# Mutating a minibinder against UPF0235 protein DRG82_04145

The binder covers a patch of strands and flanking loops on the bacterial UPF0235 protein DRG82_04145. The strands mix hydrophobic side chains with serines, while the loops carry acidic residues on one side and lysines on the other. The 80-residue binder meets this surface with helices 1 and 3.

Target sequence: MDKEDEKNSIISVKVVPRSSRNQIVADDSEGVWRLKVTSPPVEGKANKAVRQYLAKCLGIAKGRVEIISGEKAKLKSVRIEGLEQKTVKRLLAEHMVKNPEVRSQNPE

Starting binder sequence: NNNEEEKIEPFLIKLENKLSDYEVESEKLEKEGKLEEALKIIDKALEIWYYYYEIFKEFQIFRLVGKYMKGLREKIISQL

The two are predicted to dock like this:
Amino acid sequence: MDKEDEKNSIISVKVVPRSSRNQIVADDSEGVWRLKVTSPPVEGKANKAVRQYLAKCLGIAKGRVEIISGEKAKLKSVRIEGLEQKTVKRLLAEHMVKNPEVRSQNPE
Amino acid sequence: NNNEEEKIEPFLIKLENKLSDYEVESEKLEKEGKLEEALKIIDKALEIWYYYYEIFKEFQIFRLVGKYMKGLREKIISQL
Repeated sequence: MDKEDEKNSIISVKVVPRSSRNQIVADDSEGVWRLKVTSPPVEGKANKAVRQYLAKCLGIAKGRVEIISGEKAKLKSVRIEGLEQKTVKRLLAEHMVKNPEVRSQNPE
Repeated sequence: NNNEEEKIEPFLIKLENKLSDYEVESEKLEKEGKLEEALKIIDKALEIWYYYYEIFKEFQIFRLVGKYMKGLREKIISQL
């Protein structure tokens, strides 16, 4: 009955695996977030890393982050349970500003 | 607008997944240097995408998958 009280969002992310550090970079075209993850490009590991990192950025439980499309692709659609679109965008942007240079763990 | 996105038709999600699978296959072929085969696969995916365009063009998810498929096609063509 009160399903209208649930606030879910869907965002689009472009995943770059095997990066030197986890990092969110906003893409200002059509709202696609570029997400660099350190995981290898192995299907399950990259998806797990995406869910974990987004959950961390948003300050929510990993179970509230679901890849609903593009599981094998670099472009993924991700559902965020319990946060509206505007809030998700604000939190991701805040995280990006606070972590503009993730501590370098890549010697080159 | 969260509620509107929760109501995205299940068919659209399945369609996006199918198109995404074609894109992945085409990109794999492109990286293997099999450019004509890659082009055939992505062109097939884009035909399906255009077939549904008038139905789903208002959905960001649908427009984005098309954008990325077109980008891959341009990348393949530039190498022919």

All structures and effects on binding come from computation, not experiment. Each design is compared with the reference, the best design up to that point, and mutations always refer to the binder.

## Contacts with the target's loops

Provided lysine 31 to tryptophan and arginine 63 to asparagine are present, the binder's hold on the target is predicted to loosen. Binder Lys31, in helix 1, sits near the like charge of target Lys74, and Arg63, in helix 3, grazes target Glu30. Although one possible repulsion is removed, the model cannot place the variant reliably, and neither mutation can be blamed alone.

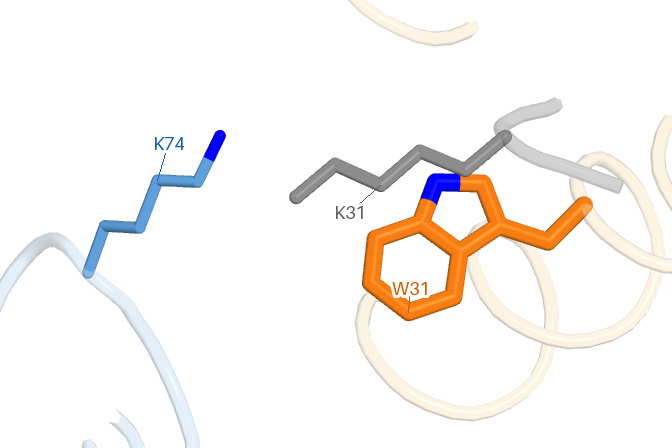
Lysine 31 to tryptophan near target Lys74, with the old side chain gray, the new one orange and target residues blue. Dashes in these pictures mark polar contacts in a single prediction; a bond that most other predictions lack is treated as absent in the text.

In comparison to the reference, the binder carrying serine 20 to phenylalanine, isoleucine 61 to histidine and arginine 63 to lysine shows a predicted loss of affinity. The original residues make only light contacts: Ser20 (helix 1) with target Gly70 and Ala73, Ile61 (helix 3) with target Ile10 and Ser77, and Arg63 with target Glu30. No dependable binding mode emerges, so the cause is unresolved.

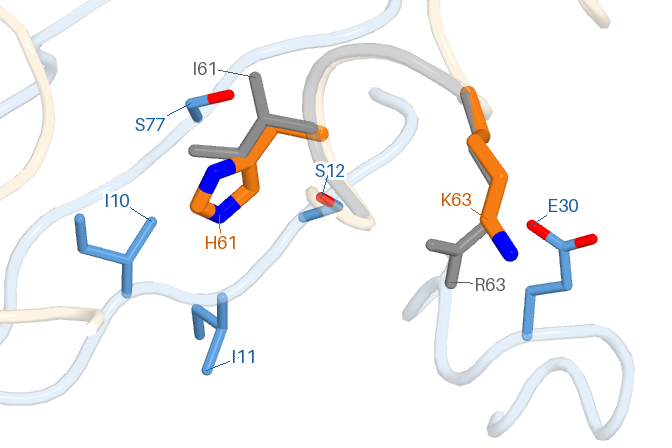
Isoleucine 61 to histidine and arginine 63 to lysine, laid onto the reference pose near target Ile10, Glu30 and Ser77.

Introduced together, serine 20 to aspartate, glutamine 60 to proline and arginine 63 to lysine give a computed affinity that is compromised. Binder Gln60 donates a hydrogen bond to the backbone of target Glu30. Proline cannot do so and tends to disrupt helices, which may contribute to this variant's uncertain placement.

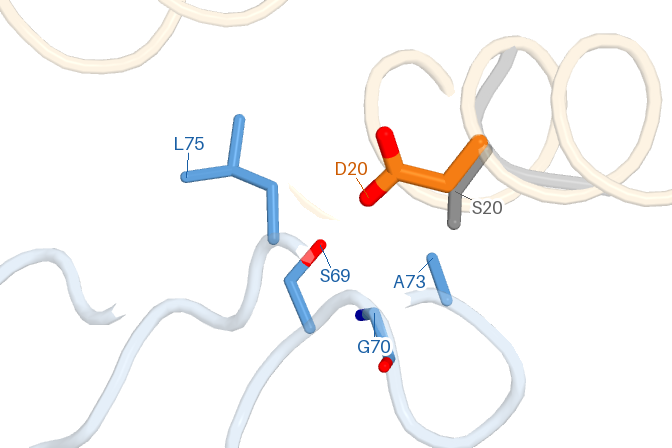
Serine 20 to aspartate, laid onto the reference pose beside target Ser69, Gly70, Ala73 and Leu75.

## Helix 1 beside target Ser69

With glutamate 16 to asparagine in place, the target is predicted to be engaged far better than by the reference. Binder Glu16 packs against target Ser69 and hydrogen-bonds to it and to Ser77, whereas Asn16 merely brushes Ser69. Elsewhere, binder Asn3 gains a backbone-to-backbone hydrogen bond with target Ile10. Possibly the shorter, neutral side chain avoids the cost of partly burying a charge and lets the helix settle. This design becomes the reference.

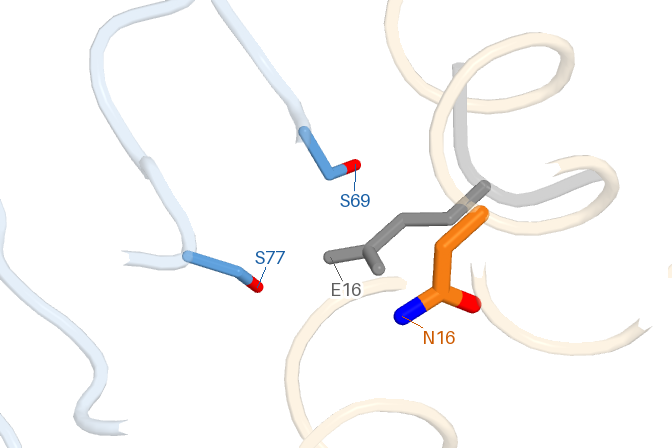
Glutamate 16 to asparagine beside target Ser69 and Ser77.

Within the binder, the serine 20 to leucine change sharply decreases modelled affinity. The light contact of Ser20 with target Gly70 and Ala73 gives way to a complex with no well-defined arrangement. Phenylalanine and aspartate here also accompanied losses, suggesting little room for anything larger than serine.

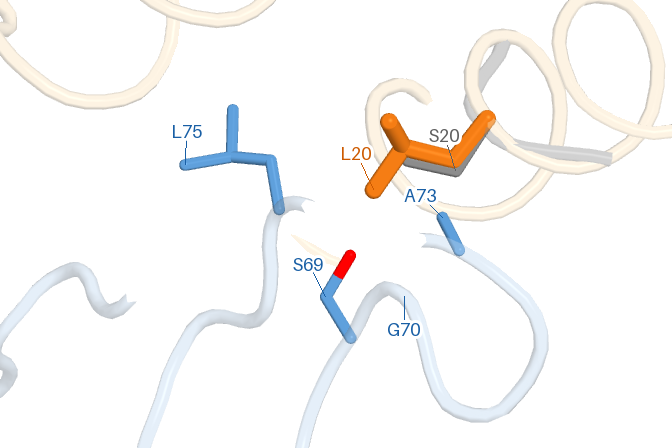
Serine 20 to leucine, laid onto the reference pose beside target Ser69, Gly70, Ala73 and Leu75.

## The binder's N-terminal segment and helix 3

Provided glutamate 5 to proline, isoleucine 61 to arginine and leucine 64 to phenylalanine are present, the binder's hold is expected to loosen greatly. Binder Glu5, early in helix 1, hydrogen-bonds to target Asn8 through both backbone and side chain, and rests against Asn8, Ile10 and Arg79. In helix 3, Ile61 skims the target's strands and Leu64 lies on target Glu30 and Val32. The variant has no reliable placement; lost hydrogen bonding and added bulk are both plausible causes.

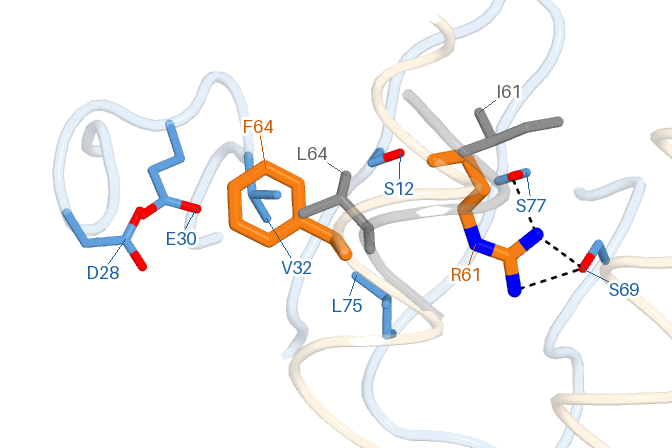
Leucine 64 to phenylalanine and isoleucine 61 to arginine, with target Ser12, Glu30, Val32, Leu75 and Ser77.

In comparison to the reference, the binder carrying glutamate 5 to threonine, asparagine 17 to valine and tyrosine 68 to isoleucine shows a large predicted loss of affinity. Besides the Glu5 contacts, this design disturbs the hydrogen bonds of Asn17 (helix 1) to target Ser69 and Gly70, and the packing of Tyr68 (helix 3) on target Lys14 and Leu75. The model settles on no clear complex, and the three effects cannot be separated.

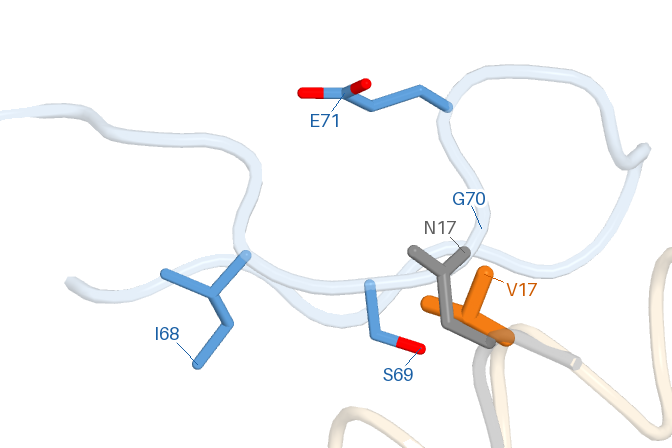
Asparagine 17 to valine beside target Ile68, Ser69 and Gly70.

Introduced into helix 3, lysine 67 to glutamate gives a predicted affinity that is roughly conserved. Binder Lys67 forms a salt bridge with target Asp28, while Glu67 makes no lasting contact. The bridge apparently contributes little, perhaps because water competes for both charges. The reference keeps its lysine.

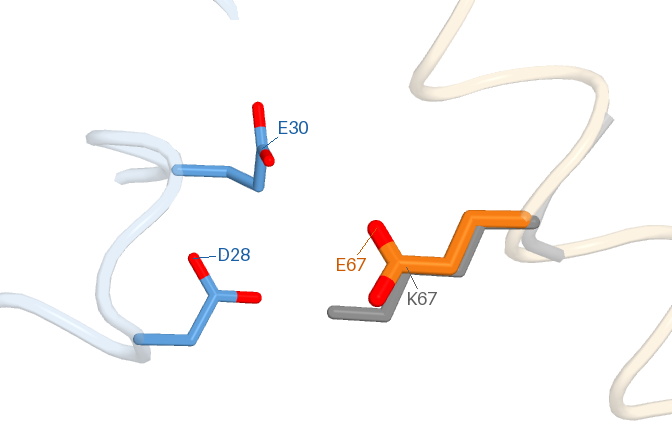
Lysine 67 to glutamate near target Asp28 and Glu30.

With glutamate 5 to tryptophan in place, the target is modelled as engaged worse than by the reference. Trp5 packs against target Ile10 but loses the contacts with Asn8 and Arg79. Binder Asn3 also loses its backbone bond to target Ile10, and binder Tyr68 leaves target Lys14. Hydrophobic contact seems a poor substitute for this polar network.

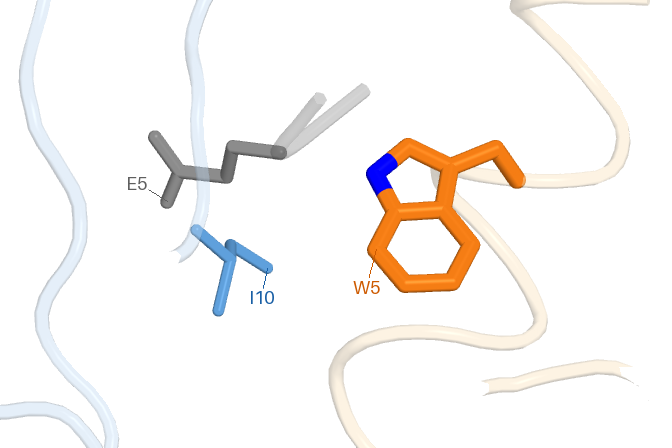
Glutamate 5 to tryptophan at target Ile10, with the old binder laid onto the new pose.

Within the binder, the combination of asparagine 3 to isoleucine, serine 20 to isoleucine and lysine 67 to asparagine markedly decreases computed affinity. Asn3 bonds to target Ile10 through its backbone, Ser20 lies by the target's Gly70 loop, and Lys67 pairs with target Asp28. The variant cannot be placed with confidence. Given the earlier single mutations, crowding at position 20 is a likelier cause than the lost salt bridge.

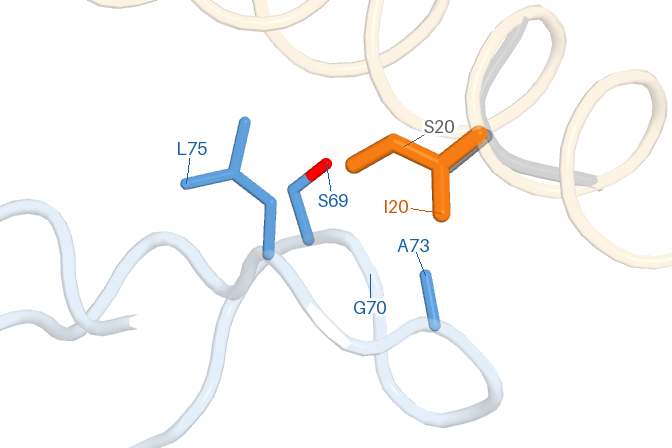
Serine 20 to isoleucine, laid onto the reference pose beside target Ser69, Gly70, Ala73 and Leu75.

## Helix 1 from target Ile68 to Lys74

Provided asparagine 17 to glutamine is present, the binder's hold is predicted to loosen. Gln17 keeps the hydrogen bond to the backbone of target Gly70 but loses both bonding and packing with Ser69. Binder Asn3 newly touches target Gln85, without making up the loss. One extra methylene probably spoils a close fit.

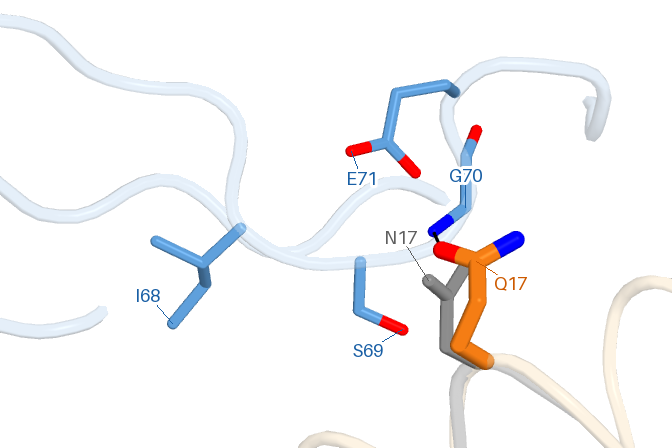
Asparagine 17 to glutamine beside target Ile68, Ser69 and Gly70.

In comparison to the reference, the binder carrying isoleucine 13 to phenylalanine shows a modelled loss of affinity. Binder Ile13 packs against target Ile68, and Phe13 reaches both Ile68 and Ile10. However, binder Asn3 and Ile8 lose their contacts with target Ile10, suggesting that the ring displaces its neighbours.

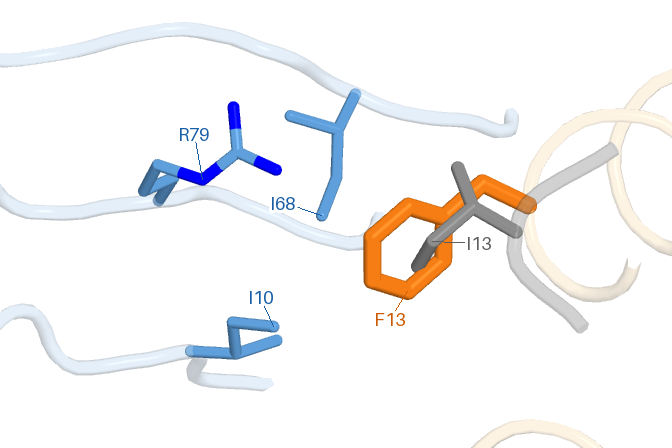
Isoleucine 13 to phenylalanine with target Ile10, Ile68 and Arg79.

Introduced into helix 1, glutamate 27 to tyrosine gives a predicted affinity that is severely compromised. Binder Glu27 forms a salt bridge with target Lys74, while the variant finds no convincing binding mode. A bulky, neutral ring may suit this charged edge less well than a compact acid.

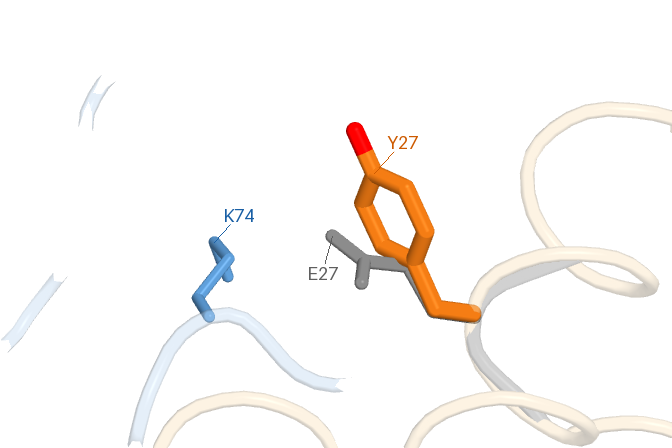
Glutamate 27 to tyrosine, laid onto the reference pose near target Lys74.

## The surface around target Ile10 and Glu30

With phenylalanine 59 to tyrosine and leucine 64 to alanine in place, the target is expected to be engaged better than by the reference. Position 59, in a binder loop, makes no persistent target contact either way. Ala64 only grazes target Ser12, Val32 and Leu75, replacing the packing of Leu64 on Glu30 and Val32, and the binder shifts. Its Gln60 gains a hydrogen bond to target Ser12, its Ile61 packs against target Ile10, and its Arg63 forms a salt bridge with target Glu30, while its Asn3 and Ile8 release Ile10. The smaller side chain may let helix 3 seat more closely, although neither mutation is tested alone. Both are carried forward.

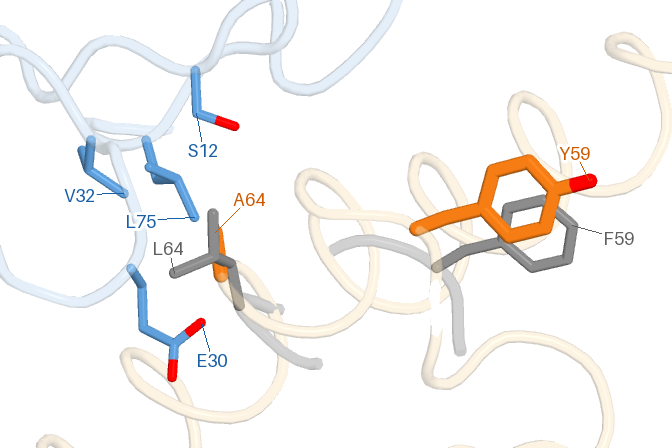
Leucine 64 to alanine and phenylalanine 59 to tyrosine, with target Ser12, Glu30, Val32 and Leu75.

Within helix 1, the combination of glutamate 9 to methionine, glutamate 23 to aspartate and glutamate 27 to aspartate increases predicted affinity. Met9 packs against target Ile10, which Glu9 only brushed, along with Arg79. Asp23 gains slight contact with target Ala73 and Lys74, and Asp27 gives up what had become a faint contact with Lys74. Binder Arg63 also now packs against target Glu30. Hydrophobic cover for Ile10 is a plausible but unisolated source of the gain. All three mutations enter the reference.

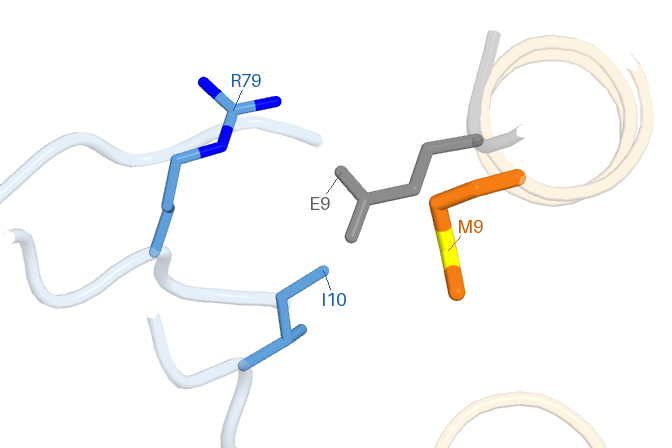
Glutamate 9 to methionine near target Ile10 and Arg79.

Provided glutamine 60 to methionine is present, the binder's hold is predicted to loosen. Met60 lies against target Gly31 but cannot replace the hydrogen bonds of Gln60 to target Ser12 and the Glu30 backbone. Binder Arg63 and Lys67 also stop packing against Glu30, so the amide probably helps position helix 3.

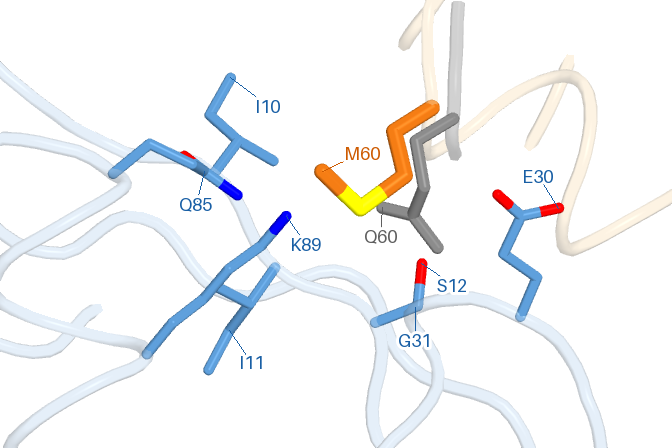
Glutamine 60 to methionine near target Ser12, Glu30 and Gly31.

## What the target wants from a binder

The best design carries Met9, Asn16, Asp23, Asp27, Tyr59 and Ala64. It is predicted to bind far better than the starting design, with a confidently modelled interface.

Final binder sequence: NNNEEEKIMPFLIKLNNKLSDYDVESDKLEKEGKLEEALKIIDKALEIWYYYYEIFKEYQIFRAVGKYMKGLREKIISQL

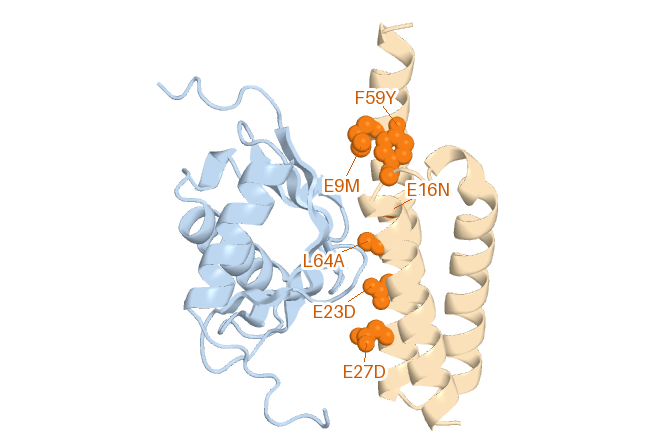
The final complex, with the target pale blue, the binder pale orange and side chains that differ from the start as orange spheres.

The predictions favor moderately sized hydrophobic side chains over the target's hydrophobic patches: binder Met9 and Ile61 on target Ile10, Ile13 on Ile68, Val24 on Lys72 and Ala73, and Val65 on Leu75. Binder Tyr68 adds aromatic packing on target Lys14 and Leu75.

They also favor well-fitted amides, with binder Asn17 bonding to the backbone of target Ile68 and Gly70, and Gln60 to target Ser12 and Glu30. Binder Arg63 pairs with target Glu30, while Lys67 contacts the same loop but proved replaceable when tested. Position 16 does best short and neutral, position 20 small, and position 64 probably small too.

The predictions disfavor aromatic rings at binder positions 5, 13 and 27, a longer side chain at 17 or 20, and a nonpolar one at 60. On this surface, a close fit of the helices appears to matter more than any contact gained by adding bulk.